Side-chain changes in a nanobody designed against RusA

An arginine on a β-strand near the N-terminus was the most distinctive residue of the site on the target, the crossover junction endodeoxyribonuclease RusA. The strands around it mixed charged and polar side chains with valines, a leucine and a tyrosine. All structures and binding outcomes described here came from computation, not from experiment.

Target sequence: METVRLELPIPPLVNHYWRHITIKGTPRTLISARGRDFRKNVMQIVGDEKKALKIDSRVKVNVVVCPPDRRKRDIDGYLKALLDSLTHAGVWLDDEQVDSIYITRGEVVKGGKAVVEILPMEV

Starting nanobody: QVQLQESGGGLVQPGGSLRLSCAASGSISSLSSVGWYRQAPGKQRELVAAIYIGDTIIYADSVKGRFTISRDNAKNTVYLQMNSLKPEDTAVYYCTAYNMRRVKEYWGQGTQVTVSS

The predicted pose of the binder on its target:
Amino acid sequence: METVRLELPIPPLVNHYWRHITIKGTPRTLISARGRDFRKNVMQIVGDEKKALKIDSRVKVNVVVCPPDRRKRDIDGYLKALLDSLTHAGVWLDDEQVDSIYITRGEVVKGGKAVVEILPMEV
Amino acid sequence: QVQLQESGGGLVQPGGSLRLSCAASGSISSLSSVGWYRQAPGKQRELVAAIYIGDTIIYADSVKGRFTISRDNAKNTVYLQMNSLKPEDTAVYYCTAYNMRRVKEYWGQGTQVTVSS
């Protein structure tokens, strides 16, 4: 496979991506409004750039996350929303295909962003 | 902005060796990847070798075991050692680099490698 590169909006942190509610007395976990908006934005970008490739091989994912400010945030808190939305957008079939993740914090950028690079696991 | 200049191409017999160099005008230690692509006449450009974040190295299957990519950050130079060359390796070889933070891709002008009797 060829290397896939995407520039995305900053993902919501995991605690803002899911919503935990009770429906008819049963606890449920649903995607939040922020989560739905992020999925929609990622799907638009992936579609516009023709990167809904449905990759079916094992992959390595490199991420540079550039936060919108200097507030303390756990770097791994971005990953759930990021991987879920890439799966939803059809970049790959299932995020279980991801065998390696490299994530680093970039500089503060107004509005924040995430830059993603997807590689074959081995060549 | 980074400018890339390749050198070391030329004519070589099958089974021979060449070493390509790529000089960068800026620091390559700040780049997320550096590498080599090639394009033969009438064919699509293909990856040859690249060094990515975390020093992950990827080779095309067609060159594994014959080519070695390396870099010298102090000299801002990327190398491709090409051994056991075949006529199928004949192509223009391009040095490439990518800066993930700026979302910026850089390309050299290319250097011709010709493997022929």

Residues were numbered sequentially along each chain, without an antibody numbering scheme. In the starting model, binder S33, Y98 and E105 met that arginine, target R5. CDR2 lay against target T3, K60, Y102, E117, L119 and P120, while M100 in CDR3 covered a patch around target V64. Each candidate was compared with its parent sequence, the best design up to that point.

(1) Y59L was predicted to be tolerated, with no clear gain, and was not retained. Neither tyrosine nor leucine at this CDR2 position made lasting contact with the target, which probably explains the indifference.

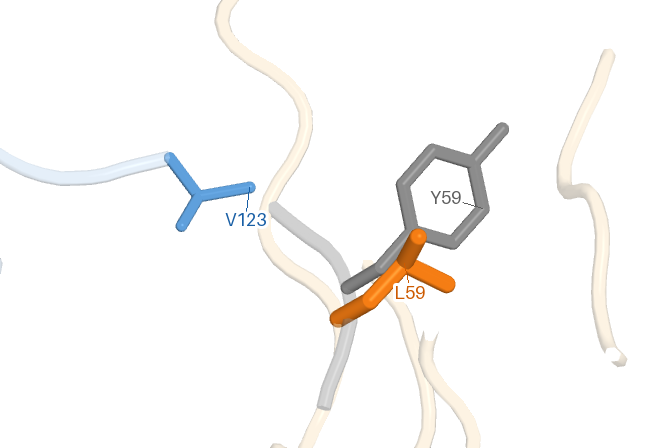
Y59L is shown with target V123, with the old side chain gray, the new one orange and target residues blue. Dashes in these pictures mark polar contacts in a single prediction; a bond that most other predictions lack is treated as absent in the text.

(2) Y52L was computed to be unfavorable. The CDR2 tyrosine had hydrogen-bonded to target T3 and lain against E117 and L119, whereas the leucine variant could not be placed reliably. Leucine lacks both the flat ring and the hydroxyl, and either might have mattered.

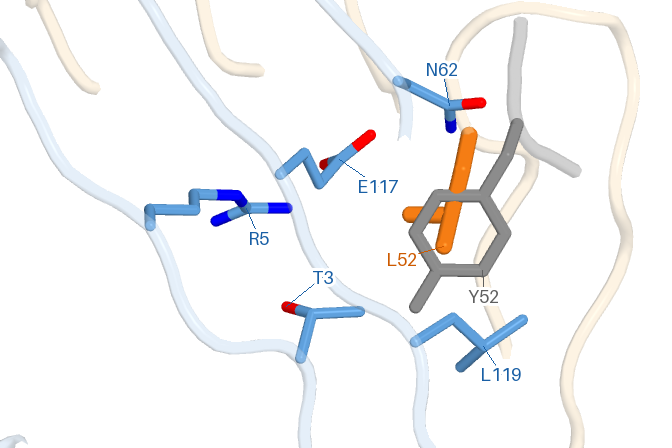
Y52L is shown with target T3, R5, N62, E117 and L119.

(3) Y98L brought a predicted loss. This CDR3 tyrosine had rested on target R5, and the model with leucine was too uncertain to interpret. Aromatic faces pair well with arginine, an interaction that an aliphatic side chain would be expected to reproduce poorly.

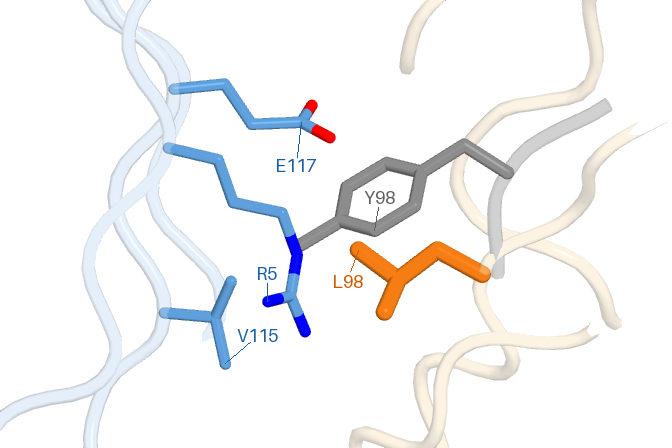
Y98L is shown with target R5, V115 and E117.

(4) Y52S was predicted to be damaging. No dependable arrangement of the complex emerged. Serine retains a hydroxyl but is presumably too short to reach target T3 or to cover E117 and L119 as tyrosine had.

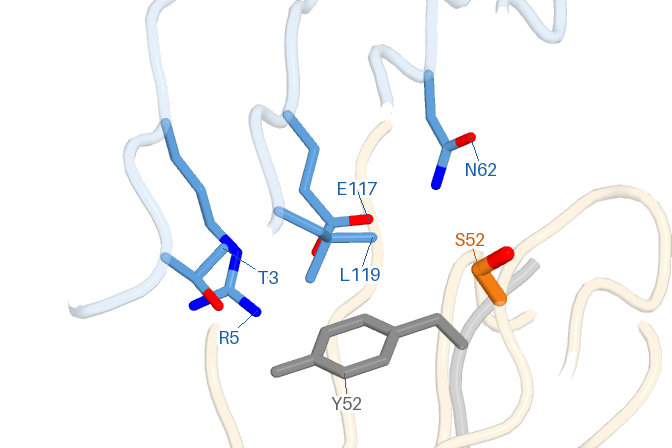
Y52S is shown with target T3, R5, N62, E117 and L119.

(5) For Y52N/R101H, the computed outcome was unfavorable. The pair removed the CDR2 ring and a CDR3 arginine that had only grazed target V64, K113 and the stretch from T104 to E107. The new contacts were uncertain, and neither change could be blamed individually.

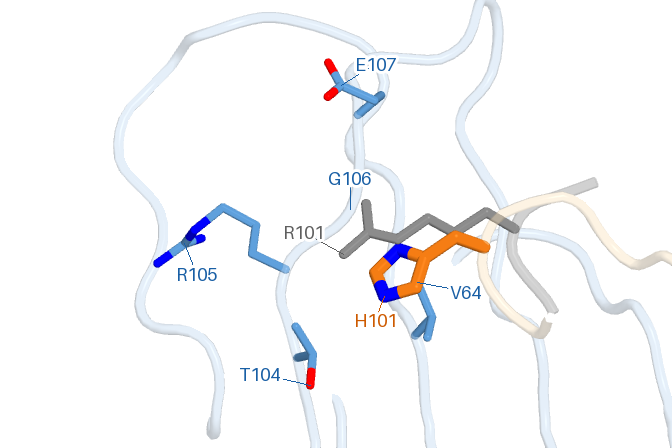
R101H is shown with target V64, T104, R105, G106 and E107.

(6) Y52R also gave a predicted loss. Arginine could in principle have paired with target E117, but no trustworthy binding mode was found. Length and a complementary charge apparently did not substitute for the tyrosine.

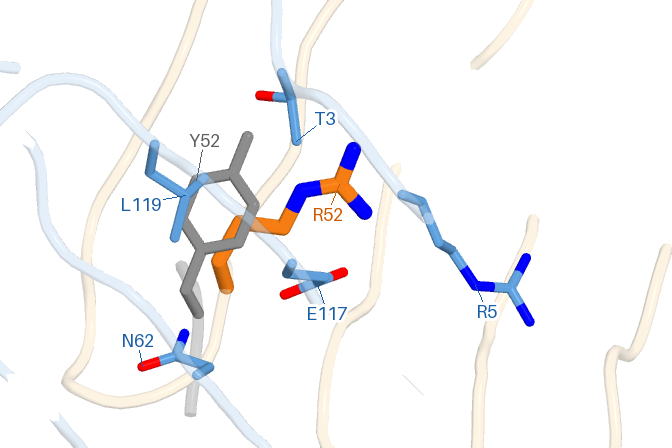
Y52R is shown with target T3, R5, N62, E117 and L119.

(7) I53V was computed to be favorable and entered the parent sequence. Isoleucine at this CDR2 position had touched target Y102, and the smaller valine touched N62 as well. In CDR3, binder R101 gained a backbone-to-backbone hydrogen bond with target E107, binder R102 met the same glutamate, and binder V103 reached target K113. The hydrogen bonds from binder S33 to target R5 and from binder Y52 to target T3 disappeared, as did the contact of binder M100 with target V115. Removing a methyl group may have let the nanobody settle differently against the strands.

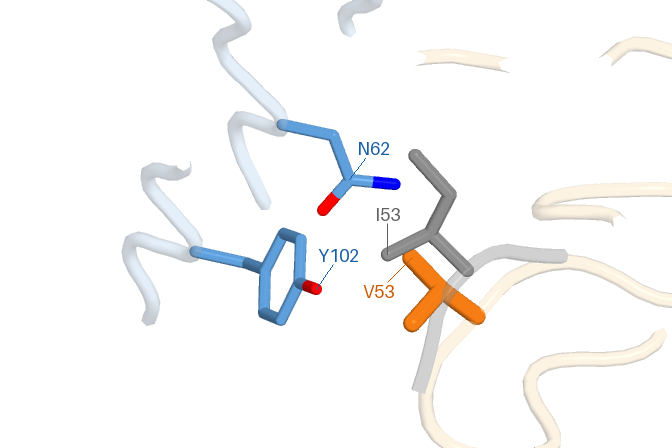
I53V is shown with target N62 and Y102.

(8) Y98F was predicted to be neutral and was not adopted. Phenylalanine stayed on target R5 and exchanged contact with E117 for V115, which binder M100 also regained. Together with the leucine result, this suggested that the ring mattered here and the hydroxyl did not.

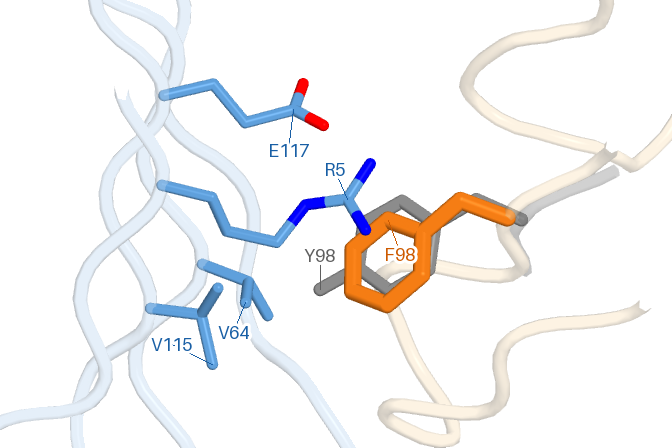
Y98F is shown with target R5, V64, V115 and E117.

(9) E105D produced a large predicted gain and was carried forward. Both acids at this CDR3 position formed a salt bridge with target R5, so the contacts alone did not explain the size of the effect. The shorter aspartate may have held the charge pair with better geometry and less flexibility.

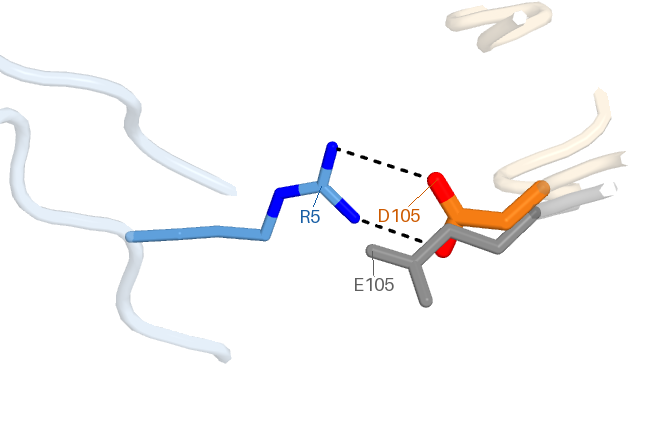
E105D is shown with target R5.

(10) I57V was predicted to be severely damaging. This CDR2 isoleucine had no persistent target contact, yet the valine variant could not be positioned with confidence. An indirect effect on CDR2 shape was possible, but the contacts offered no explanation.

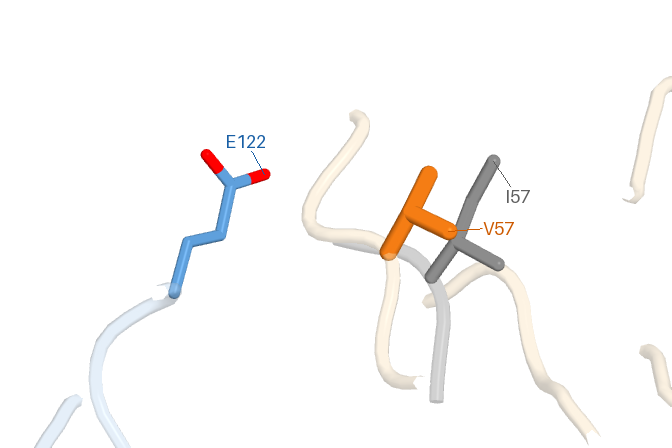
I57V is shown with target E122.

(11) Y52F/R101E was computed to be unfavorable. Phenylalanine preserved the contacts with target E117 and L119 and added T3. Binder R101 had hydrogen-bonded to the backbone of target R105 and E107. Its replacement lay against target V64, C66 and G106 and hydrogen-bonded with E107 and K113, but brought a negative charge close to E107. Binder R102 lost its salt bridge to that glutamate, and binder M100 shifted from target Y102 and T104 toward V115 and V116. Repulsion was a plausible cause, although the two changes were not separated.

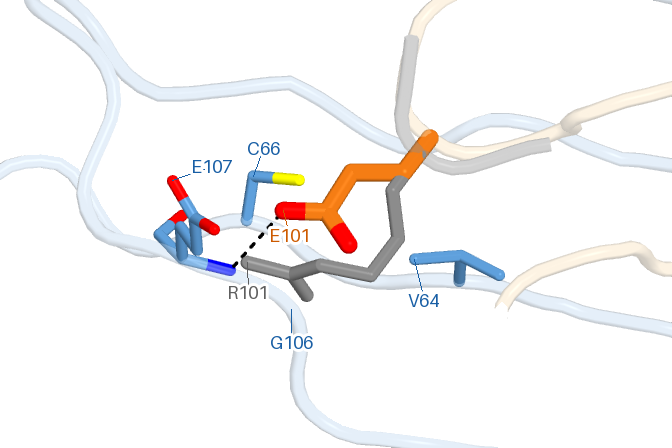
R101E is shown with target V64, C66, G106 and E107, with the old binder laid onto the new pose.

(12) With Y52L/Y98L came a large predicted loss. The tyrosines had covered target E117, L119 and R5, and without them the model became unreliable. Each leucine had been unfavorable alone, and the gains made since then evidently did not compensate for removing both rings.

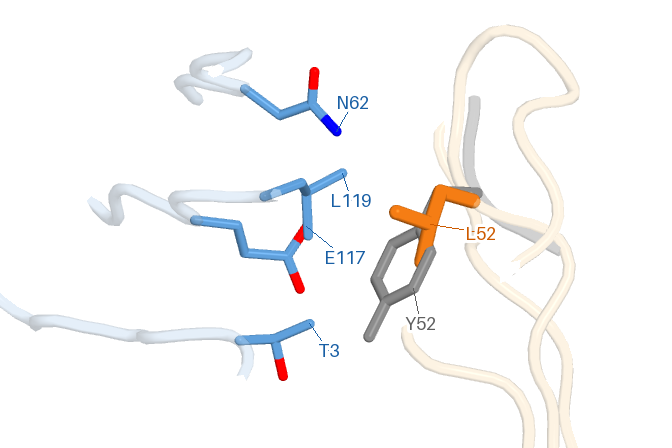
Y52L is shown with target T3, N62, E117 and L119, with the variant laid onto the earlier design's pose.

(13) V53Y was predicted to be damaging. Tyrosine touched target N62 and Y102, where valine in this parent's model touched only Y102. Binder T56 gained target L119, and binder M100 lost target V63. Added contact did not help, perhaps because the space suited a smaller side chain.

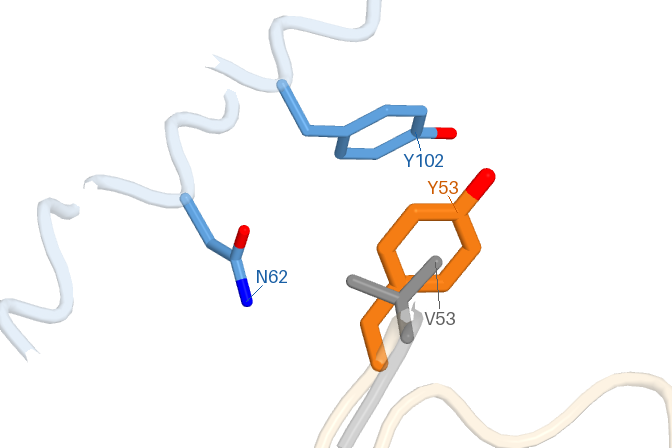
V53Y is shown with target N62 and Y102.

(14) V53L/I58V was computed to be strongly unfavorable. Leucine lay against target N62 and Y102, with a backbone hydrogen bond to N62, while CDR2 residue 58 left target T3 and P120 for V123. Binder Y52 recovered its hydrogen bond to target T3, but binder M100 left target Y102 and T104, and binder R101 lost its backbone pairing with target E107. The nanobody appeared to have shifted, and either change could have been responsible.

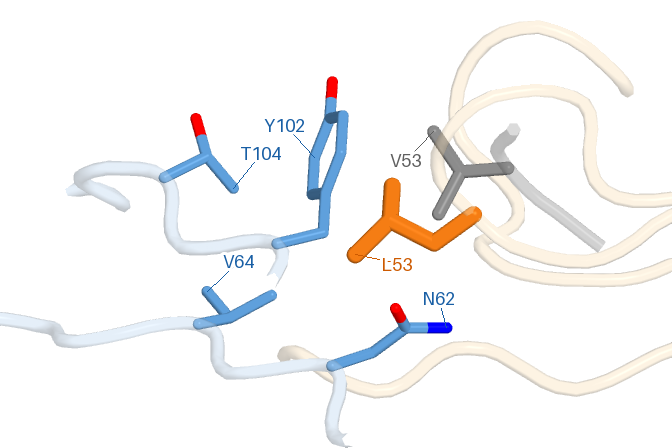
V53L is shown with target N62, V64, Y102 and T104.

(15) D55Y led to a large predicted loss. Neither residue at this CDR2 position engaged the target consistently, and the only new contact joined binder I58 to target L119. This left the result unexplained, although aspartate often stabilizes tight turns.

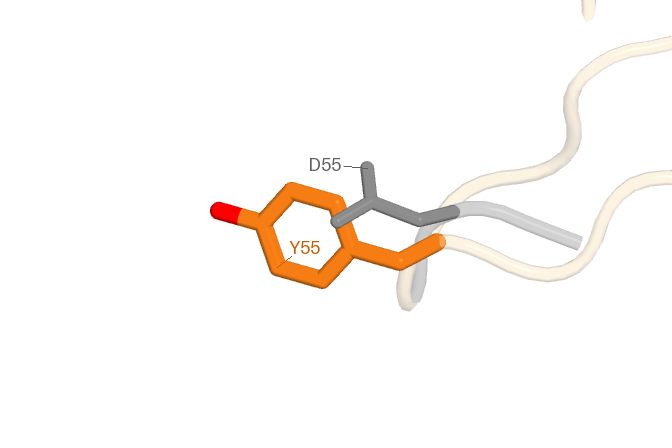
D55Y is shown with no target residue close enough to be drawn.

(16) G54L/Y98F was predicted to be advantageous, and both changes joined the parent sequence. Leucine reached target Y102 from a CDR2 position where glycine had made no regular contact. Phenylalanine remained on target R5 but gave up E117, and binder M100 lost target V63. Because Y98F alone had been neutral in an earlier parent, the new hydrophobic contact was the likelier source of the gain, though G54L was never examined alone.

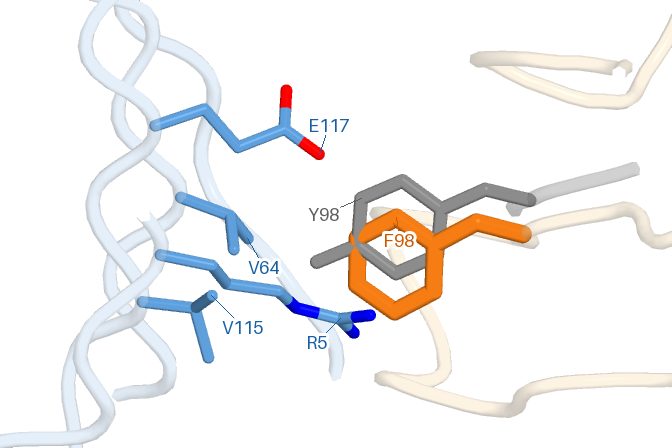
Y98F is shown with target R5, V64, V115 and E117.

(17) V53F was computed to be highly unfavorable. Phenylalanine kept valine's contact with target N62 but lost Y102. Binder M100 also left target Y102 and T104, and binder Y52 exchanged target E117 for T3. As with tyrosine, the ring was probably too bulky for this position.

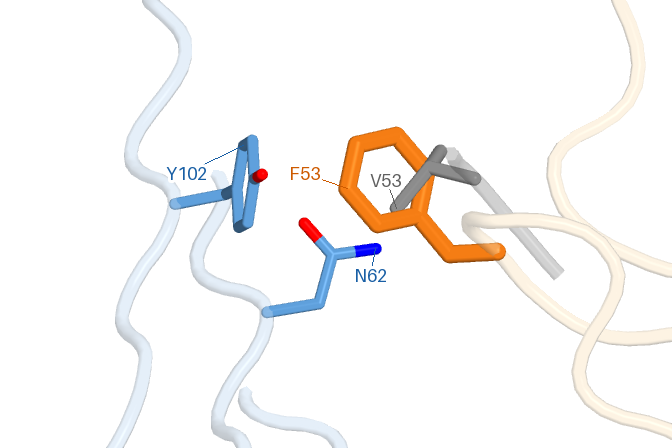
V53F is shown with target N62 and Y102.

The best design was candidate 16, which carried I53V/G54L/Y98F/E105D. Its interface was modelled with confidence, and its predicted gain over the starting nanobody was large.

Final nanobody: QVQLQESGGGLVQPGGSLRLSCAASGSISSLSSVGWYRQAPGKQRELVAAIYVLDTIIYADSVKGRFTISRDNAKNTVYLQMNSLKPEDTAVYYCTAFNMRRVKDYWGQGTQVTVSS

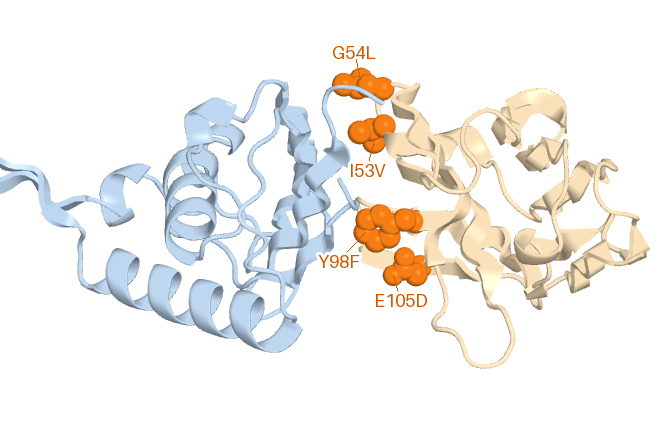
The final complex is shown with the target pale blue, the binder pale orange and the side chains that differ from the start as orange spheres.

Overall, the predictions favored meeting target R5 with an aromatic ring at binder position 98 and an acid at 105, with aspartate well ahead of glutamate. They favored tyrosine at binder position 52 over target E117 and L119, and a compact valine at 53 against target N62 and Y102, probably helped by leucine at 54. In the final model, binder M100 covered target N62, V64, Y102 and T104, and binder R101 and R102 engaged the loop bearing target E107. Binder T56, I58 and V103 added contacts with target K60, P120 and V115, respectively, although their individual contributions were not established.

The predictions argued against non-aromatic residues at binder positions 52 and 98, against side chains larger than valine at 53 and, less certainly, against an acid near target E107. They also favored leaving binder D55 and I57 in place, since the changes tried there were computed to be very costly even though neither residue held a steady contact with the target.